# A nanobody against a Fusibacter Spo0A homolog

A phenylalanine projects from a helix on the target, offering a broad, oily ring to an approaching nanobody. The target is a stage 0 sporulation protein A homolog from Fusibacter, possibly just one domain of it. Everything said here about binding, structures and outcomes alike, comes from computation rather than measurement.

Target sequence: MCINKKILIVDDESQIVGALKREIDWLKLPIEVTTTINPMYAMDLIEQNDFSMVICDQRMPSISGVEIIRFCKKRKPYIIRVLMSAHDDTDLLVHNFNQQNIDYFISKPWFRKDVHQIINRMLDNTL

Starting nanobody: QVQLQESGGGLVQAGGSLRLSCAASGNTFGLYLMGWYRQAPGKEREFVAAILNSGYTVYADSVKGRFTISRDNAKNTVYLQMNSLKPEDTAVYYCASIGGGYWGQGTQVTVSS

Modelled complex:
């Protein structure tokens, strides 16, 4: 309880990162949420910060969410890796879950309770 | 918050069939992508099949054509129909909410030669 948990949200759509940040902030928990709409900058943020969770959209220009998540796993494997997708690519989701690249999945649009559940699991399961 | 309960496992001769069920109870959020995994003694858990709430399915190559995953969203239940069973299919079968963080307790399937 000595440190706030830090979450990074990556999505090239500013409305999405804003909405998801508000969803998490609504919980009034000791969580610091950083957002970026620049997926390339997300990798710098991951290197420079001590995030407990990264939530990344799959379909973005230049670099996919899975690519950022694999980078995160390679560099900081204890970070909880969450993929968001508006268009389910079930084969890709299953593959990356089975390869242990993805810990959780959030559909777009999301249900509030799905987001809250994943946040609660982060708080319960910090290693 | 969500509990997954498998049933339908048992002992069956090679070439036989079994139907597994996975009933979800509690807060049913997170049941978007459901699947079956299996683990034989001394081996790592392996993927069997997955189904999206829309009905789209994915199968491991080793079970394709023999196993069929289905779901009844009204009952929050996922099924695995296993036909043409082989001794190599012997394992504990687990139902999972893929990416949702919930796992069942497992049901034993034993295929005798």
């Amino acid at each position: 309880m000595c440190i706030n948990k830090k979450i990074l949200i990556v999505d090239d759509e500013s409305q999405i990162v804003g909405a998801l940040k508000r969803e998490i902030d609504w919980l009034k928990l000791p969580i610091e949420v950083t957002t970026t709409i620049n997926p390339m900058y997300a990798m710098d943020l991951i290197e420079q910060n001590d995030f407990s969770m990264v939530i990344c959209d799959q379909r973005m220009p230049s670099i996919s969410g899975v690519e950022i998540i694999r980078f995160c796993k390679k560099r900081k494997p204890y970070i909880i890796r969450v993929l968001m997708s508006a268009h389910d690519d079930t084969d890709l989701l299953v593959h990356n879950f089975n390869q242990q690249n993805i810990d959780y999945f959030i559909s777009k649009p999301w249900f509030r309770k799905d987001v809250h559940q994943i946040i609660n699991r982060m708080l319960d399961n910090t290693l | 918050q969500v509990q997954l309960q498998e049933s339908g496992g048992g002992l069956v001769q090679a070439g036989g069939s079994l139907r597994l069920s996975c009933a979800a109870s509690g807060n049913t959020f997170g049941l978007y992508l459901m699947g079956w995994y299996r683990q034989a003694p001394g081996k790592e858990r392996e993927f069997v099949a997955a189904i999206l709430n829309s009905g789209y399915t994915v199968y491991a190559d080793s079970v394709k054509g023999r196993f069929t995953i289905s779901r009844d969203n009204a009952k929050n239940t996922v099924y695995l129909q296993m036909n043409s069973l082989k001794p190599e299919d012997t394992a504990v079968y687990y139902c999972a909410s893929i990416g949702g963080g919930y796992w069942g307790q497992g049901t034993q399937v034993t295929v005798s030669s």

Numbering runs sequentially along each chain, without antibody conventions. The ring is target Phe97, on a helix that also presents Thr90, Asp91, Val94 and Asn98. Nearby lie a strand bearing Tyr104, Phe105 and Ser107, and another helix with Lys113, Asp114, Gln117 and Arg121.

The nanobody meets this surface with its binding loops (CDR1, CDR2 and CDR3) and with framework residues Tyr37, Phe47 and Trp103. All mutations are in the nanobody. Each variant is built on and compared with the current lead, initially the starting design.

## CDR3 at the target's strand

The first variant carries p.Gly99Leu in CDR3, where glycine makes a backbone-to-backbone hydrogen bond with target Phe105. Predicted binding is greatly reduced, and the complex cannot be modelled with confidence. Backbone pairing needs a close approach, which probably leaves no room for leucine.

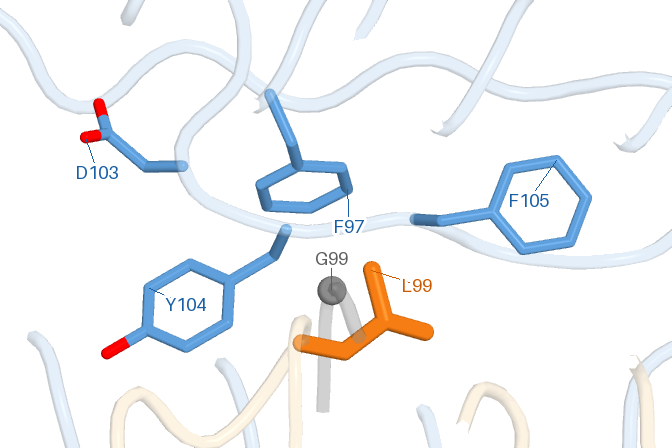
The site of p.Gly99Leu with target Phe97, Asp103, Tyr104 and Phe105, showing the old side chain in gray, the new one in orange and target residues in blue. In every panel, a dashed line is a polar contact in that particular model; some don't hold up in repeat predictions, and the text doesn't count them.

Next come p.Ala50Met and p.Gly100Pro together. Ala50 in CDR2 grazes target Val94, while the Gly100 backbone hydrogen-bonds to target Gln117. Computed binding goes down sharply, with no reliable placement of the nanobody. Methionine may crowd the helix, and proline restricts the backbone and removes its amide hydrogen. Either could be responsible.

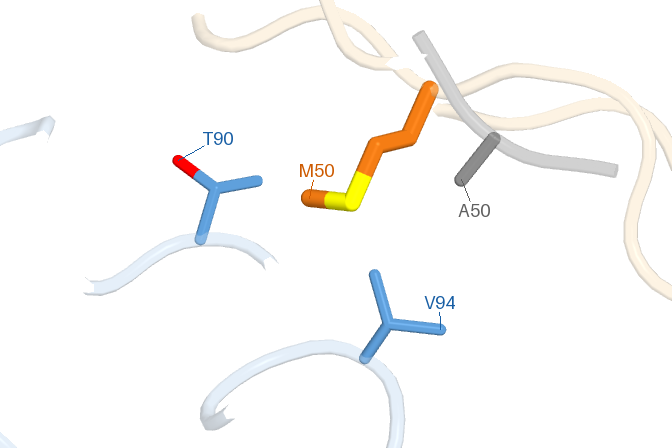
The p.Ala50Met mutation beside target Thr90 and Val94.

## CDR1 near Lys113 and Asp114

In CDR1, p.Asn27Pro replaces a residue that brushes target Lys113, and p.Gly30Ala replaces one whose backbone hydrogen-bonds to target Asp114. The pair is predicted to be very harmful, and the binding arrangement becomes uncertain. Proline could redirect the loop, though its effect is not separated from alanine's.

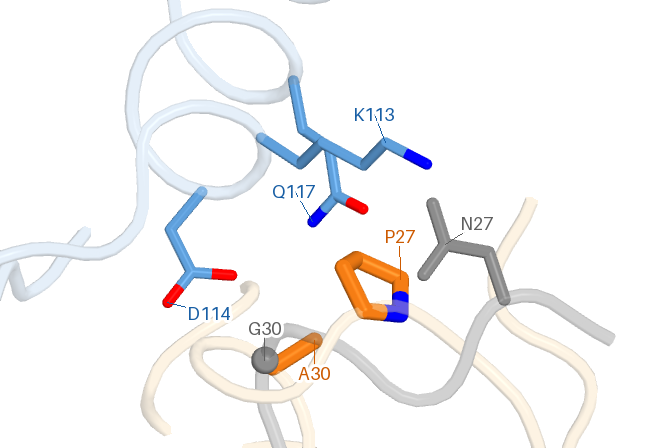
The p.Asn27Pro and p.Gly30Ala variant laid onto the earlier pose, with target Lys113, Asp114 and Gln117.

Nanobody Tyr32 rests against target Phe105 and Ser107. A variant combines p.Tyr32Met with p.Gly100Arg, at the glycine bonded to target Gln117. These mutations are predicted to diminish binding, and no dependable model of the complex emerges. Losing a flat ring against the strand could matter, as could adding a long, charged side chain near target Arg121.

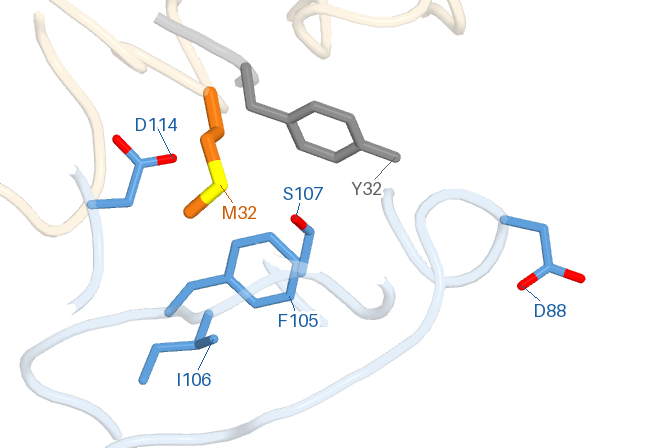
The p.Tyr32Met mutation with target Asp88, Phe105, Ile106, Ser107 and Asp114.

With p.Phe29Ala and p.Gly99Ala, the nanobody trades a ring lying against target Lys113 for a methyl group, and adds a methyl at the glycine paired with target Phe105. Predicted binding is reduced, and the new contacts cannot be trusted. Crowding at position 99 would fit the leucine result, but the missing ring may also contribute.

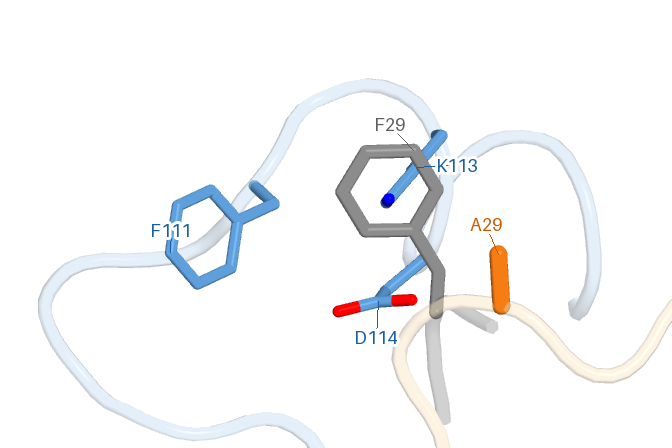
The p.Phe29Ala mutation near target Phe111, Lys113 and Asp114.

## CDR3 against Phe97

Nanobody Ile98 presses against target Phe97, and p.Ile98Val shortens it by one carbon. The mutation is predicted to be harmful, leaving the nanobody without a convincing position. Valine keeps the branching and the hydrophobic character, so the inference is that isoleucine's exact reach matters here.

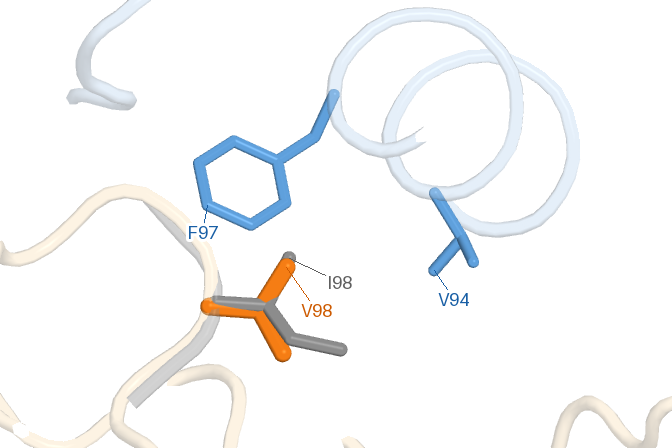
The p.Ile98Val mutation with target Val94 and Phe97.

Another variant pairs p.Ile98Phe, at the same contact with target Phe97, with p.Gly99Ala, at the backbone bond to target Phe105. Computed binding falls a long way, and the docking is unresolved. Aromatic rings often pair well, but this one may be too bulky, and the change at position 99 could also explain the loss.

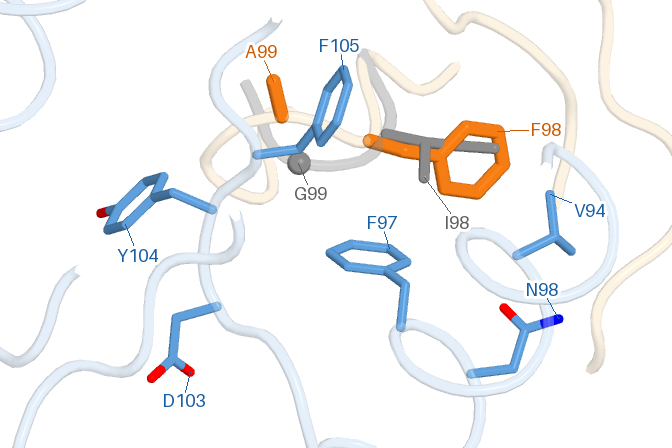
The p.Ile98Phe and p.Gly99Ala variant laid onto the earlier pose, with target residues including Val94, Phe97 and Phe105.

The p.Ile98Phe mutation facing target Phe97 then appears with p.Gly101Leu, at a glycine whose backbone hydrogen-bonds to target Arg121. Predicted binding is much reduced, again without a trustworthy complex. Both variants containing Phe98 fare badly, yet each also replaces a glycine, so the ring cannot be singled out.

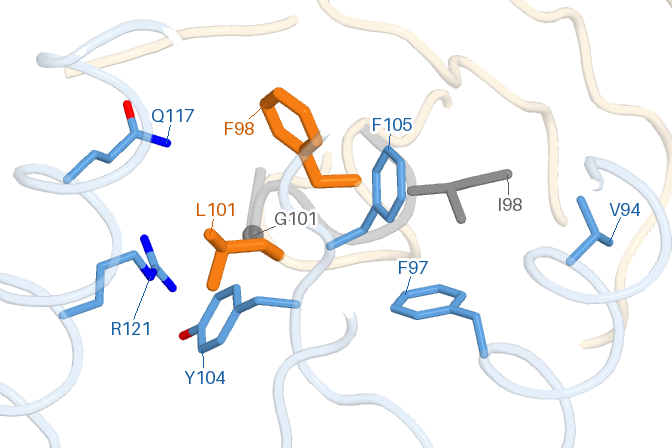
The p.Ile98Phe and p.Gly101Leu variant laid onto the earlier pose, with target residues including Phe97, Phe105, Gln117 and Arg121.

## CDR2 and its neighbouring loops

Leu52 in CDR2 only skims target Thr90, and p.Leu52Gly removes its side chain. This is predicted to boost binding, and the variant becomes the current lead. Gly52 stays in marginal contact with Thr90, while nanobody Phe29 loses its hold on target Lys113. The contacts do not explain the gain, though less bulk or more backbone freedom may let CDR2 settle.

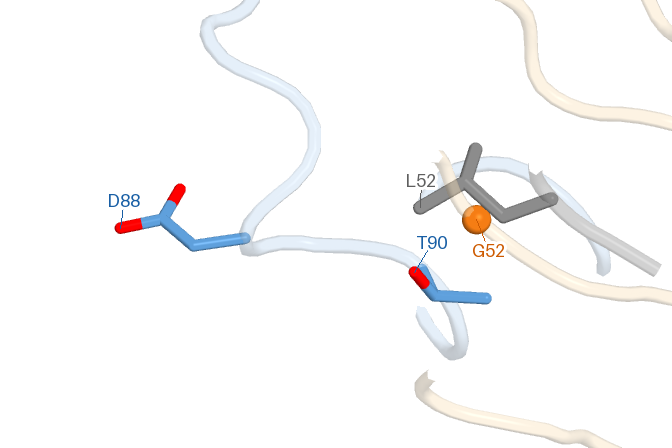
The p.Leu52Gly mutation near target Asp88 and Thr90.

In this lead, Asn27 lightly touches target Lys113, and Gly100 just reaches target Tyr104 and Phe105. Introducing p.Asn27Tyr and p.Gly100Glu is predicted to diminish binding severely. No well-defined complex results. Tyrosine could disturb CDR1 and glutamate could disturb CDR3, and this variant cannot tell them apart.

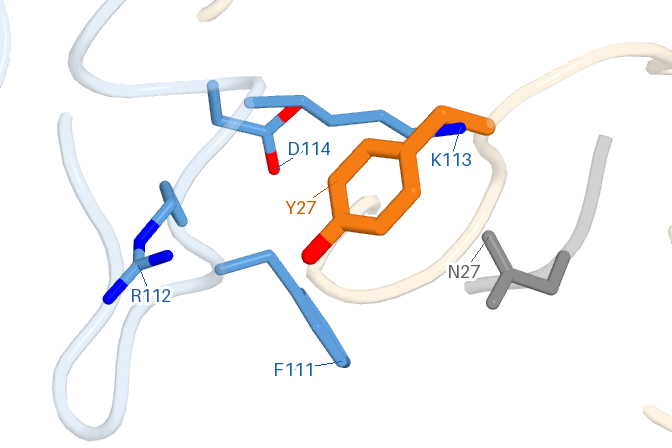
The p.Asn27Tyr mutation laid onto the earlier pose, with target Phe111, Arg112, Lys113 and Asp114.

The mutation p.Gly99Pro alters the glycine that pairs with the backbone of target Phe105. Computed binding drops steeply, and the nanobody's placement is unreliable. Proline cannot donate a backbone hydrogen bond and, like leucine and alanine, adds bulk where there seems to be no space.

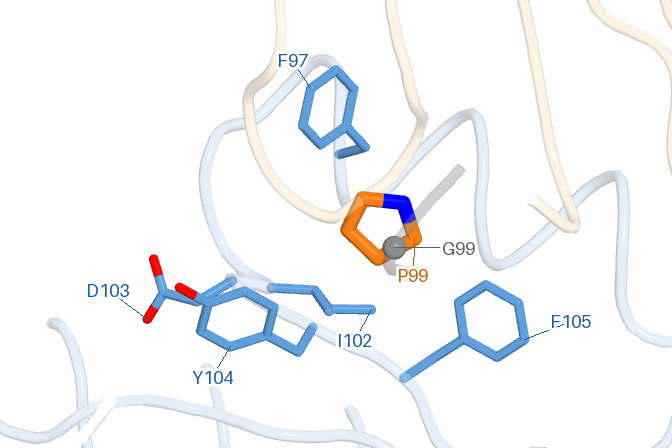
The p.Gly99Pro mutation with target Phe97, Ile102, Asp103, Tyr104 and Phe105.

Leu33 in CDR1 sits against target Leu93 and Val94, and Tyr102 in CDR3 lies along target Gln117. Together, p.Leu33Ile and p.Tyr102Trp are predicted to be helpful, and both pass into the current lead. Ile33 meets target Thr90 and Leu93, while Trp102 lies against Gln117 and hydrogen-bonds to it. Nanobody Tyr32 regains contact with target Phe105 and Ser107, and Ala50 closes onto target Val94, although Tyr56 loses its hydrogen bond to target Asp91. The reshaped side chains may seat the nanobody more snugly, but neither can be credited alone.

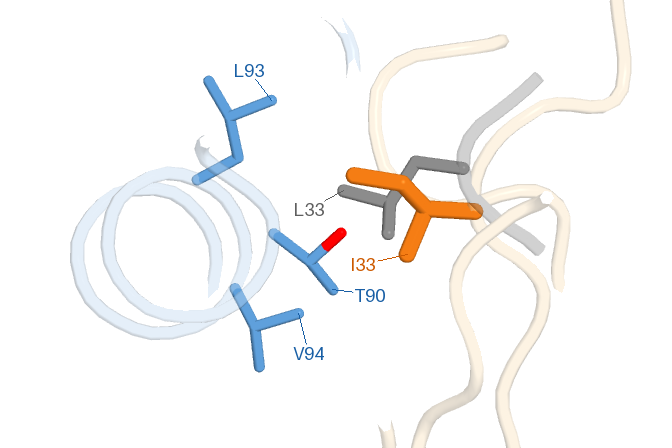
The p.Leu33Ile mutation with target Thr90, Leu93 and Val94.

The following variant joins p.Ala50Tyr, at the alanine now nestled against target Val94, with p.Gly99Thr, at the backbone link to target Phe105. It is predicted to be very harmful and yields no credible arrangement. Both mutations add volume at close contacts, so either may hold the proteins apart.

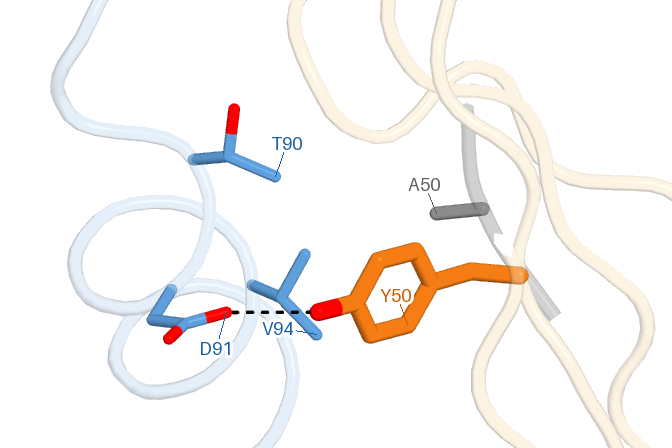
The p.Ala50Tyr mutation with target Thr90, Asp91 and Val94.

Tyr56 in CDR2 leans on target Thr90 and Asp91. With p.Tyr56Arg, computed binding goes up, making this variant the current lead. Arg56 keeps the Thr90 contact and forms a salt bridge with Asp91. Nanobody Ser54 gains backbone and side-chain hydrogen bonds to target Asp88, and Phe29 returns to target Lys113. A positive charge probably suits this acidic corner better than a neutral ring.

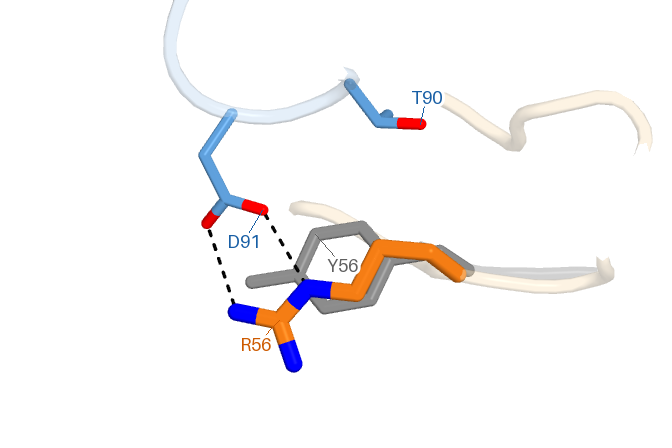
The p.Tyr56Arg mutation beside target Thr90 and Asp91.

## The Phe111 loop and the flanking helices

Nanobody Phe29 now contacts target Phe111 and Lys113. The mutation p.Phe29Leu is predicted to be harmless, with binding about the same, and the lead is retained. Leu29 makes no lasting contact, but nanobody Leu31 moves against target Phe111. This neighbour may compensate, suggesting that the ring at position 29 is dispensable in this lead.

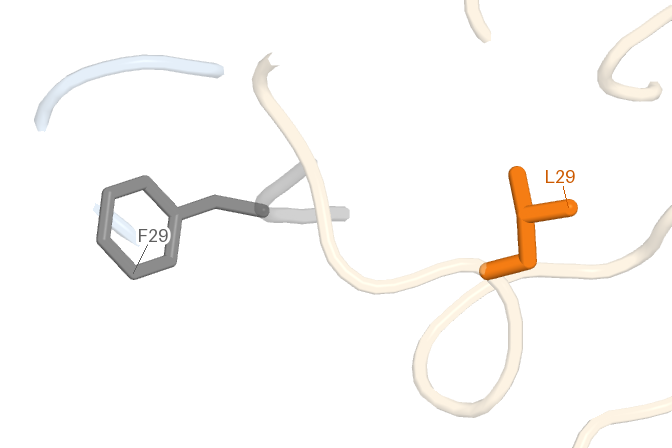
The p.Phe29Leu site with the old binder laid onto the new pose, and no target residue close enough to draw.

Here p.Gly100Glu is made alone, at a glycine whose backbone is again bonded to target Gln117. Predicted binding is reduced. The backbone of Glu100 bonds to target Arg121 instead, nanobody Ile33 picks up target Phe105, and Ser54 loses its bonds to target Asp88. The added side chain seems to shift the nanobody at a cost to CDR2. A preference for glycine here also fits the earlier proline, arginine and glutamate variants.

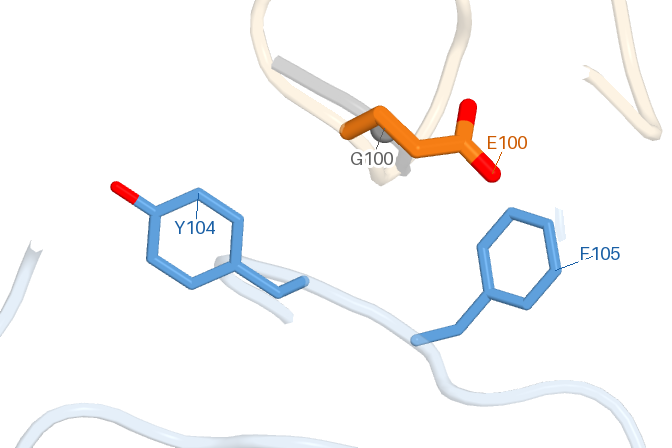
The p.Gly100Glu mutation with target Tyr104 and Phe105.

Nanobody Gly101, hydrogen-bonded through its backbone to target Arg121, is replaced in p.Gly101Tyr. Computed binding goes down. Tyr101 keeps that bond, adds another to the backbone of target Asp114, and touches target Tyr104, Asp114, Gln117, Ile118 and Arg121. These richer contacts do not account for the loss. A large side chain may strain the loop, which would also fit the Leu101 variant.

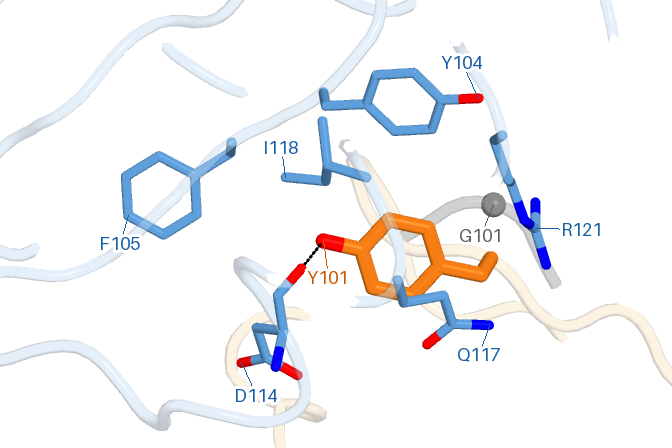
The p.Gly101Tyr mutation among target Tyr104, Phe105, Asp114, Gln117, Ile118 and Arg121.

Nanobody Gly30 has only glancing contact with target Phe111 and Asp114 in this lead. With p.Gly30Ala alone, predicted binding is essentially unchanged, and the mutation is not carried forward. Ala30 has no persistent target contact, and nanobody Phe29 slips off target Lys113. This tolerance points toward Pro27 as the problem in the earlier pair, although the lead has changed since then.

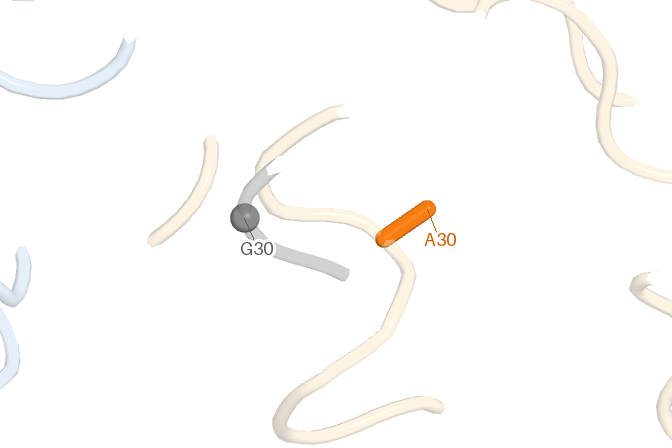
The p.Gly30Ala site with the old binder laid onto the new pose, and no target residue near enough to show.

The mutation p.Ala50Leu enlarges the nanobody residue resting on target Val94. It is predicted to diminish binding greatly, and the complex cannot be placed with assurance. Leucine is chemically suited to valine, so size is the likely obstacle, consistent with the methionine and tyrosine variants.

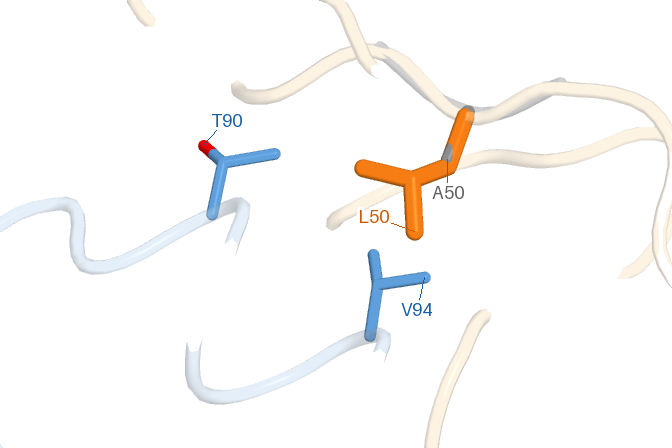
The p.Ala50Leu variant laid onto the earlier pose, with target Thr90 and Val94.

## The whole interface

The best design carries p.Leu33Ile, p.Leu52Gly, p.Tyr56Arg and p.Tyr102Trp. Its predicted binding is greatly improved over the start, and its interface is modelled with confidence.

Final nanobody: QVQLQESGGGLVQAGGSLRLSCAASGNTFGLYIMGWYRQAPGKEREFVAAIGNSGRTVYADSVKGRFTISRDNAKNTVYLQMNSLKPEDTAVYYCASIGGGWWGQGTQVTVSS

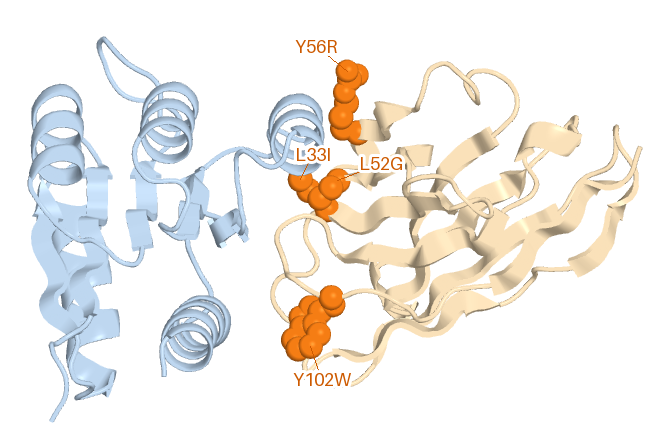
The final complex, with the target in pale blue, the nanobody in pale orange and side chains that differ from the start as orange spheres.

The predictions favor a closely fitted hydrophobic centre around target Val94 and Phe97. Nanobody Ile98 touches both, and even valine is a poorer substitute. Position 50 needs to stay as small as alanine. Framework Tyr37, Phe47 and Trp103 cover the rest of this patch, with Tyr37 hydrogen-bonding to target Asn98, though none of them is varied here.

Along target Phe105, Gln117 and Arg121, the models favor backbone hydrogen bonds from nanobody Gly99, Gly100 and Gly101, with aromatic Tyr32 and Trp102 alongside. Trp102 and Ile33, which meets target Thr90 and Leu93, are supported only as a pair. At the acidic corner, the preferred arrangement has Arg56 facing target Asp91, Ser54 bonding to target Asp88, and glycine at position 52. Nanobody positions 29 and 30 appear to tolerate modest changes.

The predictions argue against adding side chains to the CDR3 glycines, resizing Ile98 or enlarging Ala50, even when the replacement promises more contact with the target.